# Designing a minibinder for a Salinisphaera flagellar export chaperone

The starting design is a three-helix, 63-residue minibinder lying along the helices of a flagellar export chaperone protein from Salinisphaera. All structures and outcomes here come from computation, with no affinity measured.

Target: MNEQQQDIVAGYAALLELNKKMIEIAVAGEWENLVEMKSEHLCQVETLMSIEYDVAVNDAFREAKRAVLIQIAATEQELRDRLQLRMDELSGAISQARSQRRVKKAYEKAAIC

Starting design: SVEALLEEAKEILKESSSEESIIRVSDLLPKASYAQAKEIFRSNAKNDPVLEELFEDVFGEPQ

Co-folded model of the target and the binder:
């Protein structure tokens, strides 16, 4: 791989490390820090894509990039799962209260006073 | 857009740290992450069946 290709692969590796950090922040429930780190991640993605636009492609580069992308996909999925779990916990409490009220209303209607 | 979603999340957290605000941010962040990751994989998945399959598995876009 040439120097440009190595820099691109390193760029994807940096994105992977940001994903790992974001997962830790999400587990800790530090929402403001999570939003800020996602903003940094966005900036790095935009920079990387602009640089990669003109970079030559060969099999070694593609293979190295794919190995990192597989890990990025795994960490993206884990981050999404963690955020979904937290959202379900909070929404579940609200949804459970709403669902219990609907069930109570339906029961009262069926009782017909 | 990803930038718009993140700015909305920042504004929500500036105004309040209530459970309702956290739920809203928890909804916005995955959407922003999904949109940006989708862009990365779409550009790299062209003529790469491994990445195409991975894209479908991770981001849930059916054929």
């Amino acid at each position: 791989m040439n120097e440009q290709q190595q820099d691109i692969v390193a760029g994807y590796a940096a994105l992977l490390e940001l994903n790992k950090k974001m997962i830790e922040i999400a587990v800790a429930g530090e929402w403001e820090n999570l939003v800020e780190m996602k903003s940094e991640h966005l900036c790095q993605v935009e920079t990387l894509m602009s640089i990669e636009y003109d970079v030559a492609v060969n099999d070694a580069f593609r293979e190295a990039k794919r190995a990192v992308l597989i890990q990025i996909a795994a960490t993206e999925q884990e981050l999404r799962d963690r955020l979904q779990l937290r959202m379900d916990e909070l929404s579940g409490a609200i949804s459970q209260a709403r669902s219990q009220r609907r069930v109570k209303k339906a029961y009262e209607k069926a009782a017909i006073c | 857009s990803v930038e718009a979603l993140l700015e909305e999340a920042k504004e929500i957290l500036k105004e309040s740290s209530s459970e309702e605000s956290i739920i809203r941010v928890s909804d916005l962040l995955p959407k922003a992450s999904y949109a940006q990751a989708k862009e990365i994989f779409r550009s790299n998945a062209k003529n790469d069946p491994v990445l195409e399959e991975l894209f479908e598995d991770v981001f849930g876009e059916p054929q």

Binder helix 1 rests on the target between W31 and L42. Helix 2 runs from the target's I94 past E76 to K65, and helix 3 covers the target's R66, L69, I70 and A73. Every swap is in the binder, and each variant is built from and compared with the current lead, initially the starting design.

## Helix 1 and the length of helix 2

Problem: Any predicted binding penalty from K10R + A37L?

Solution: None; it's a predicted bonus. In helix 1, R10 keeps lysine's hydrogen bond to target S39 and trades packing on V35 for a salt bridge with E36. In helix 2, L37 adds target H41 to alanine's contact with E76. Either swap could be responsible, and both enter the current lead.

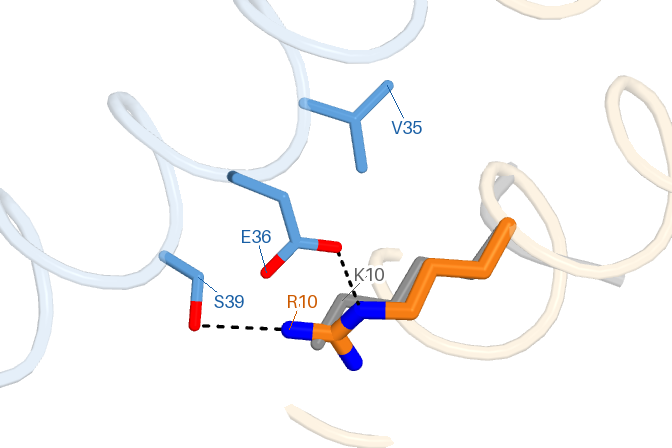
K10R beside target V35, E36 and S39, with the old side chain gray, the new one orange and target residues blue. In every panel, a dashed line is a polar contact in that particular model; a bond that most other predictions lack is treated as absent in the text.

Problem: Determine whether predicted binding rises after E19A.

Solution: No, it stays flat. Early in helix 2, alanine keeps glutamate's contact with target L90 but loses I94, which seems dispensable for this position. E19 stays.

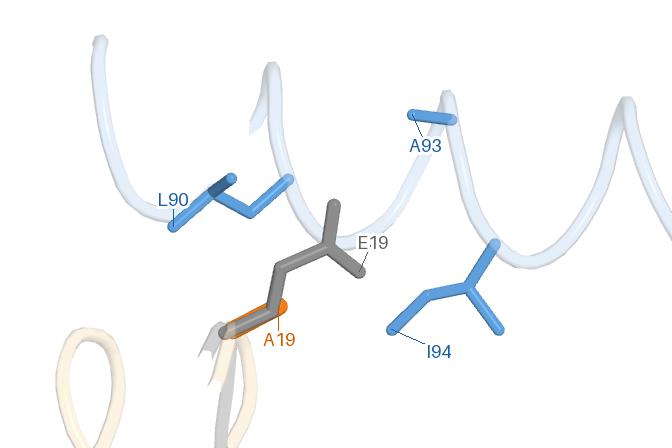
E19A with target L90, A93 and I94.

Problem: In your view, is F41S predicted to make the binder stick better?

Solution: No, modelled binding is far worse, and no reliable pose emerges. Binder F41 packs from helix 2 against target L69, I72 and A73. Small, polar serine probably leaves this hydrophobic patch uncovered.

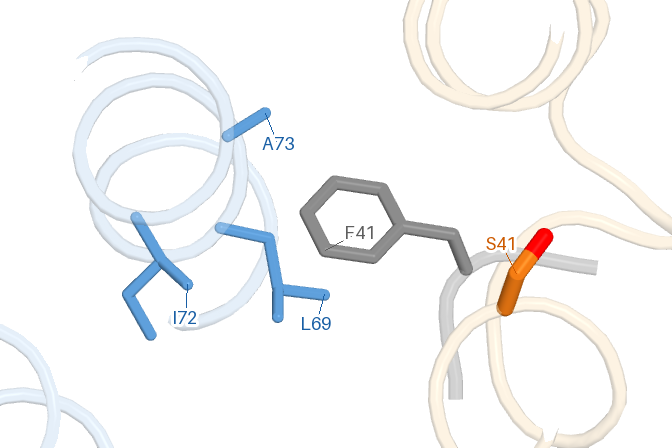
F41S with target L69, I72 and A73.

Problem: Is the S33V variant predicted to bind more strongly than the current lead, or more weakly?

Solution: More weakly. Midway along helix 2, serine hydrogen-bonds to target K38. Valine packs against target K38, E76 and L79 but has no hydroxyl, which these charged neighbours probably favor.

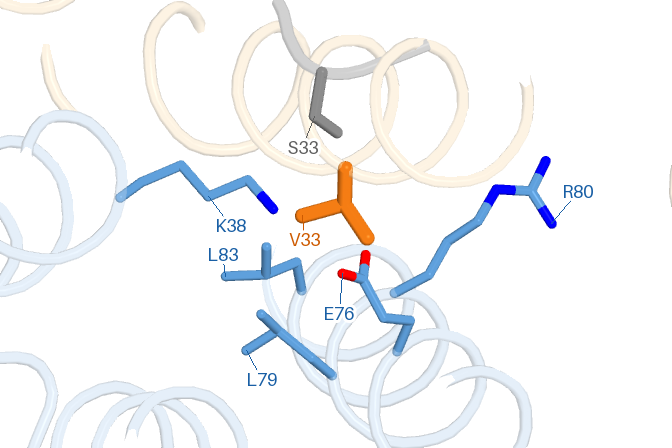
S33V with target K38, E76 and L79, the old binder laid onto the new pose.

Problem: Is a binding penalty expected from L37H?

Solution: None, and no bonus either. Histidine keeps leucine's contact with target H41 and drops E76, suggesting that this position tolerates some polarity. L37 stays.

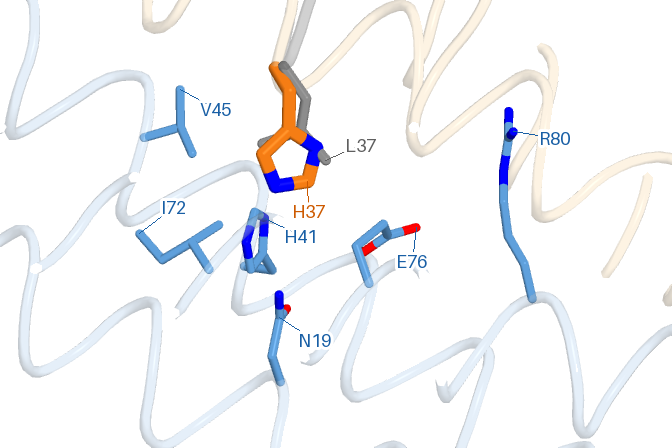
L37H with target H41, E76 and nearby residues.

Problem: Determine whether modelled binding rises after E20I.

Solution: No, it falls sharply, leaving the pose uncertain. Near the start of helix 2, glutamate touches target I94 and forms a salt bridge with R98. Isoleucine cannot pair with that charge, a likely reason for the loss.

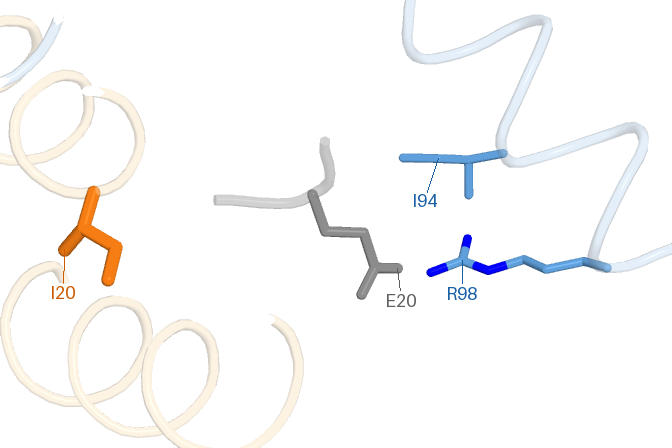
E20I with target I94 and R98, the variant laid onto the earlier design's pose.

## Around the target's L42 and M87

Problem: Would you expect L6W to help the binder stick?

Solution: No, predicted binding is much worse, with no dependable placement of the binder. Leucine in helix 1 fits against target K38, S39 and L42, where tryptophan may be too bulky.

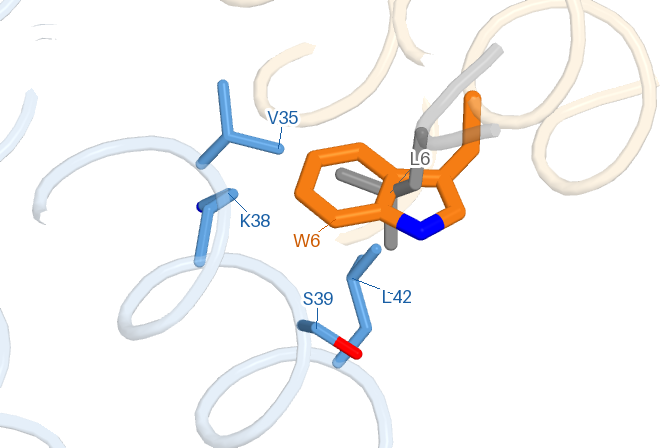
L6W with target K38, S39 and L42.

Problem: Which better describes the A32N variant in the model, a stronger binder or a weaker one?

Solution: A far weaker one, whose pose is unresolved. This helix 2 alanine only grazes target L42, so its contacts don't explain the drop. Asparagine might disturb the binder's own helix or packing.

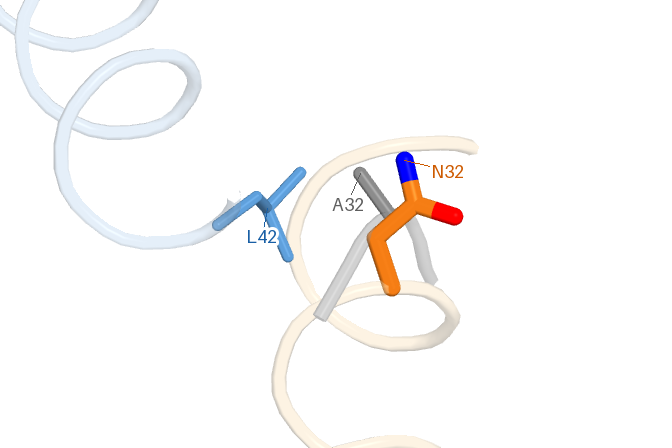
A32N with target L42.

Problem: Any computed binding penalty from S26W?

Solution: Yes, a penalty. In helix 2, serine sits against target L83 and M87. Tryptophan keeps M87, leaves L83 and reaches W31 and R86, while binder I22 loses target L90. The large ring may displace its neighbours.

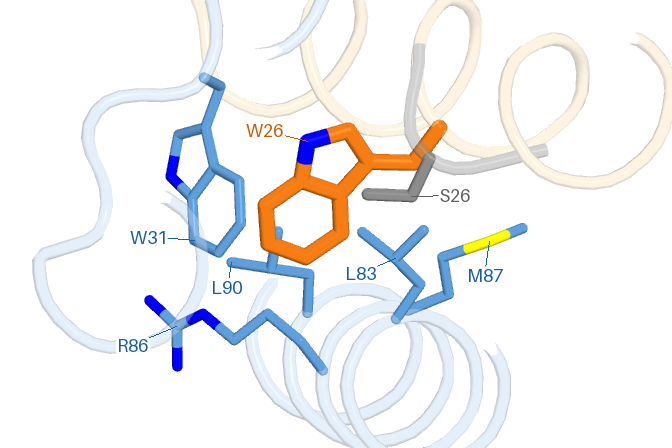
S26W with target W31, L83, R86, M87 and L90.

## The end of helix 2 and the flanking helices

Problem: Determine whether predicted binding rises after S43F.

Solution: Yes, it rises. Late in helix 2, serine makes no lasting target contact, whereas phenylalanine packs on target M49 and E52. The ring plausibly covers unused surface, outweighing contacts lost around target I94. This variant becomes the current lead.

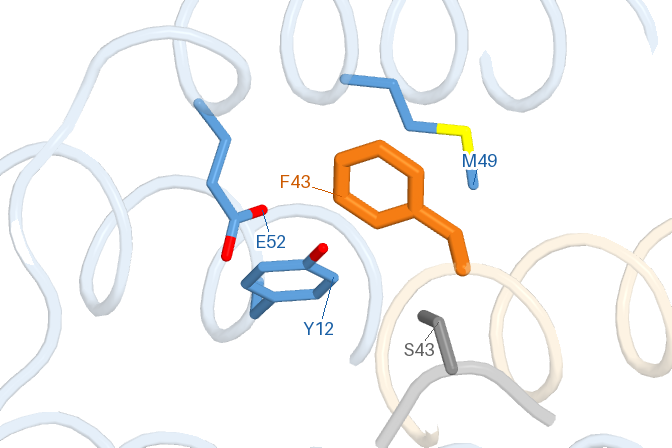
S43F with target Y12, M49 and E52.

Problem: Does V2I make the binder stick better in the model?

Solution: No, predicted binding stays roughly where it was. At the start of helix 1, both side chains rest on target L42, and the extra carbon finds no new partner. V2 stays.

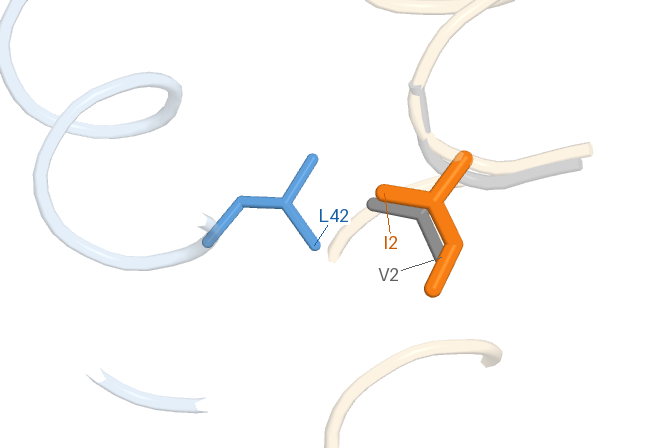
V2I with target L42.

Problem: Is the L13S + L51D variant a stronger or a weaker predicted binder than the current lead?

Solution: A much weaker one. In helix 1, L13 packs on target W31 and E32, whereas serine only brushes V35. In helix 3, L51 packs on target R66, which aspartate scarcely reaches despite its opposite charge. Lost packing is a likely cause, but the blame cannot be divided.

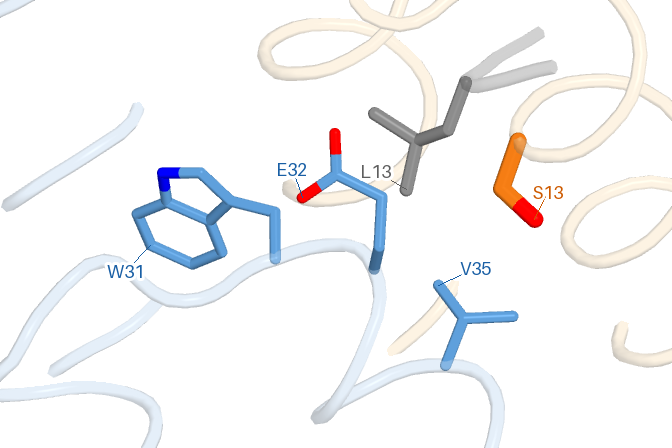
L13S with target W31, E32 and V35.

## The central stretch of helix 2

Problem: Any predicted binding penalty from P30E?

Solution: None; the model gives a bonus. Proline touches target R80 and L83, and glutamate keeps only R80, so contacts alone don't explain the gain. Removing a mid-helix proline may steady helix 2, and a negative charge may suit the nearby arginine. E30 joins the current lead.

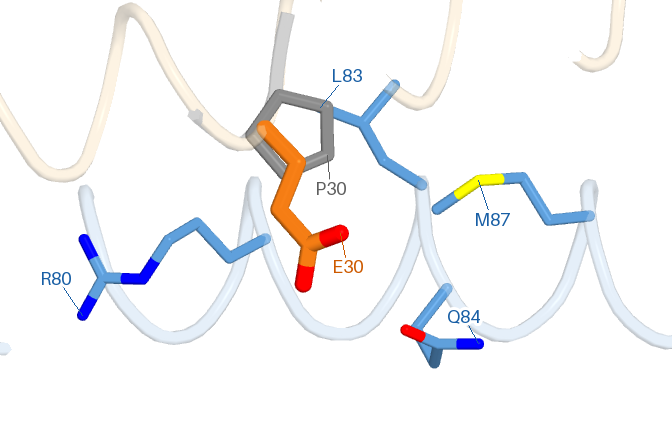
P30E with target R80, L83, Q84 and M87.

Problem: Determine whether computed binding rises after E39M.

Solution: No, it stays level. Glutamate and methionine both lie against target M49, so a more hydrophobic side chain apparently adds little. E39 stays.

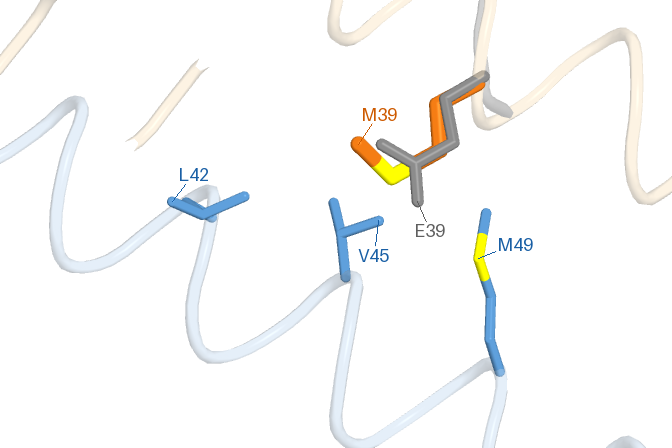
E39M with target L42, V45 and M49.

Problem: Would you expect F41W to make the binder stick better?

Solution: Yes, it improves predicted binding. Tryptophan packs on target L69 and A73, as phenylalanine does in the current lead. Its broader ring may cover them more fully, consistent with the large drop for serine here. W41 is carried forward.

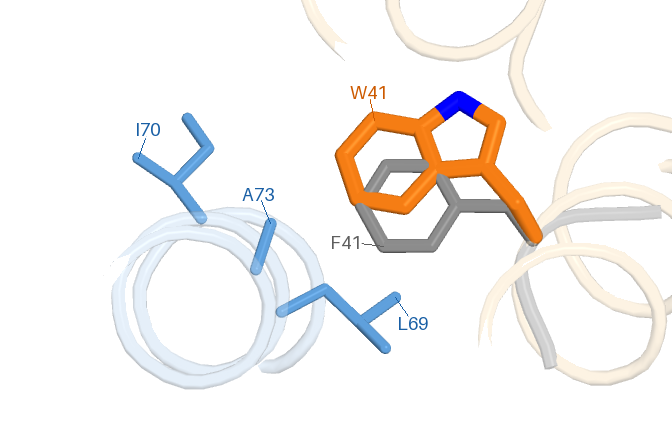
F41W with target L69, I70 and A73.

## The target's K38 patch and R66

Problem: Does the model make the L6Y + L29I variant a stronger binder or a weaker one?

Solution: A weaker one. Tyrosine keeps target K38 and L42 but loses leucine's contact with S39. In helix 2, I29 retains all of leucine's partners, target L34, V35, K38 and L83. The L6W result casts suspicion on the ring, though neither swap is tested alone.

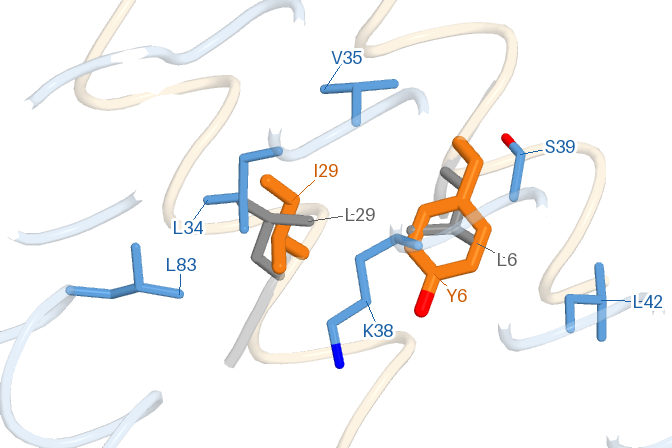
L6Y + L29I with target L34, V35, K38, S39, L42 and L83.

Problem: Any modelled binding penalty from L6F + L51K?

Solution: Yes, a large one. Phenylalanine keeps leucine's contacts with target K38, S39 and L42. Lysine gives up most of leucine's packing on target R66 and brings a like charge near it. Either swap may hurt, since every variant with a ring at 6 or a charge at 51 is predicted to bind worse.

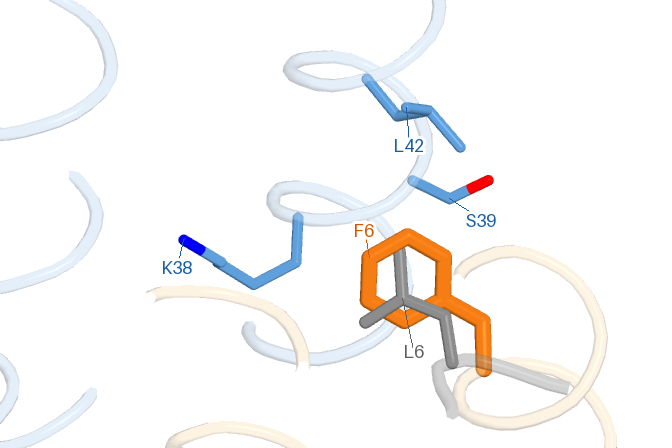
L6F with target K38, S39 and L42.

## The whole interface

The best design carries K10R + P30E + A37L + F41W + S43F. It has a confidently modelled interface and is predicted to bind far better than the starting design.

Final design: SVEALLEEAREILKESSSEESIIRVSDLLEKASYAQLKEIWRFNAKNDPVLEELFEDVFGEPQ

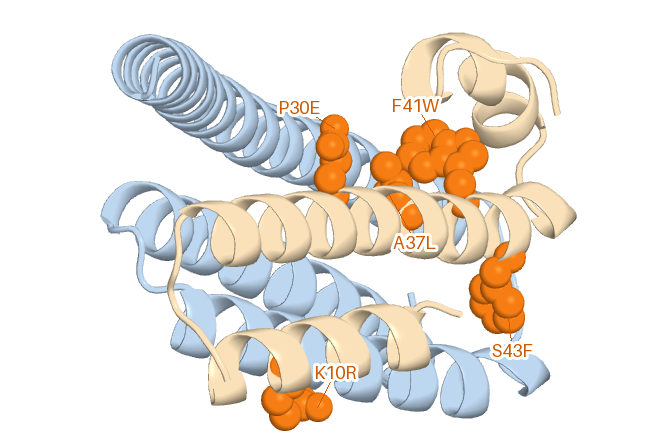
The final complex, with the target pale blue, the binder pale orange and side chains that differ from the start as orange spheres.

The predictions favor a binder anchored by helix 2, with a large aromatic at position 41 over target L69 and A73, and phenylalanine at 43 against target M49 and E52. They support keeping leucine at binder positions 6, 13, 29 and 51, although the evidence for the last three comes only from paired swaps.

Among polar residues, they favor binder E20 facing target R98, S33 among target K38, E76 and R80, and glutamate over proline at 30. Binder R10, paired with target E36, is favored together with L37. Binder positions 2, 19, 37 and 39 tolerate the alternatives tried.

The predictions argue against tryptophan at binder positions 6 or 26, asparagine at 32, serine at 41, and hydrophobic replacements for E20 or S33. Less certainly, they discourage other rings at 6 and either charge at 51.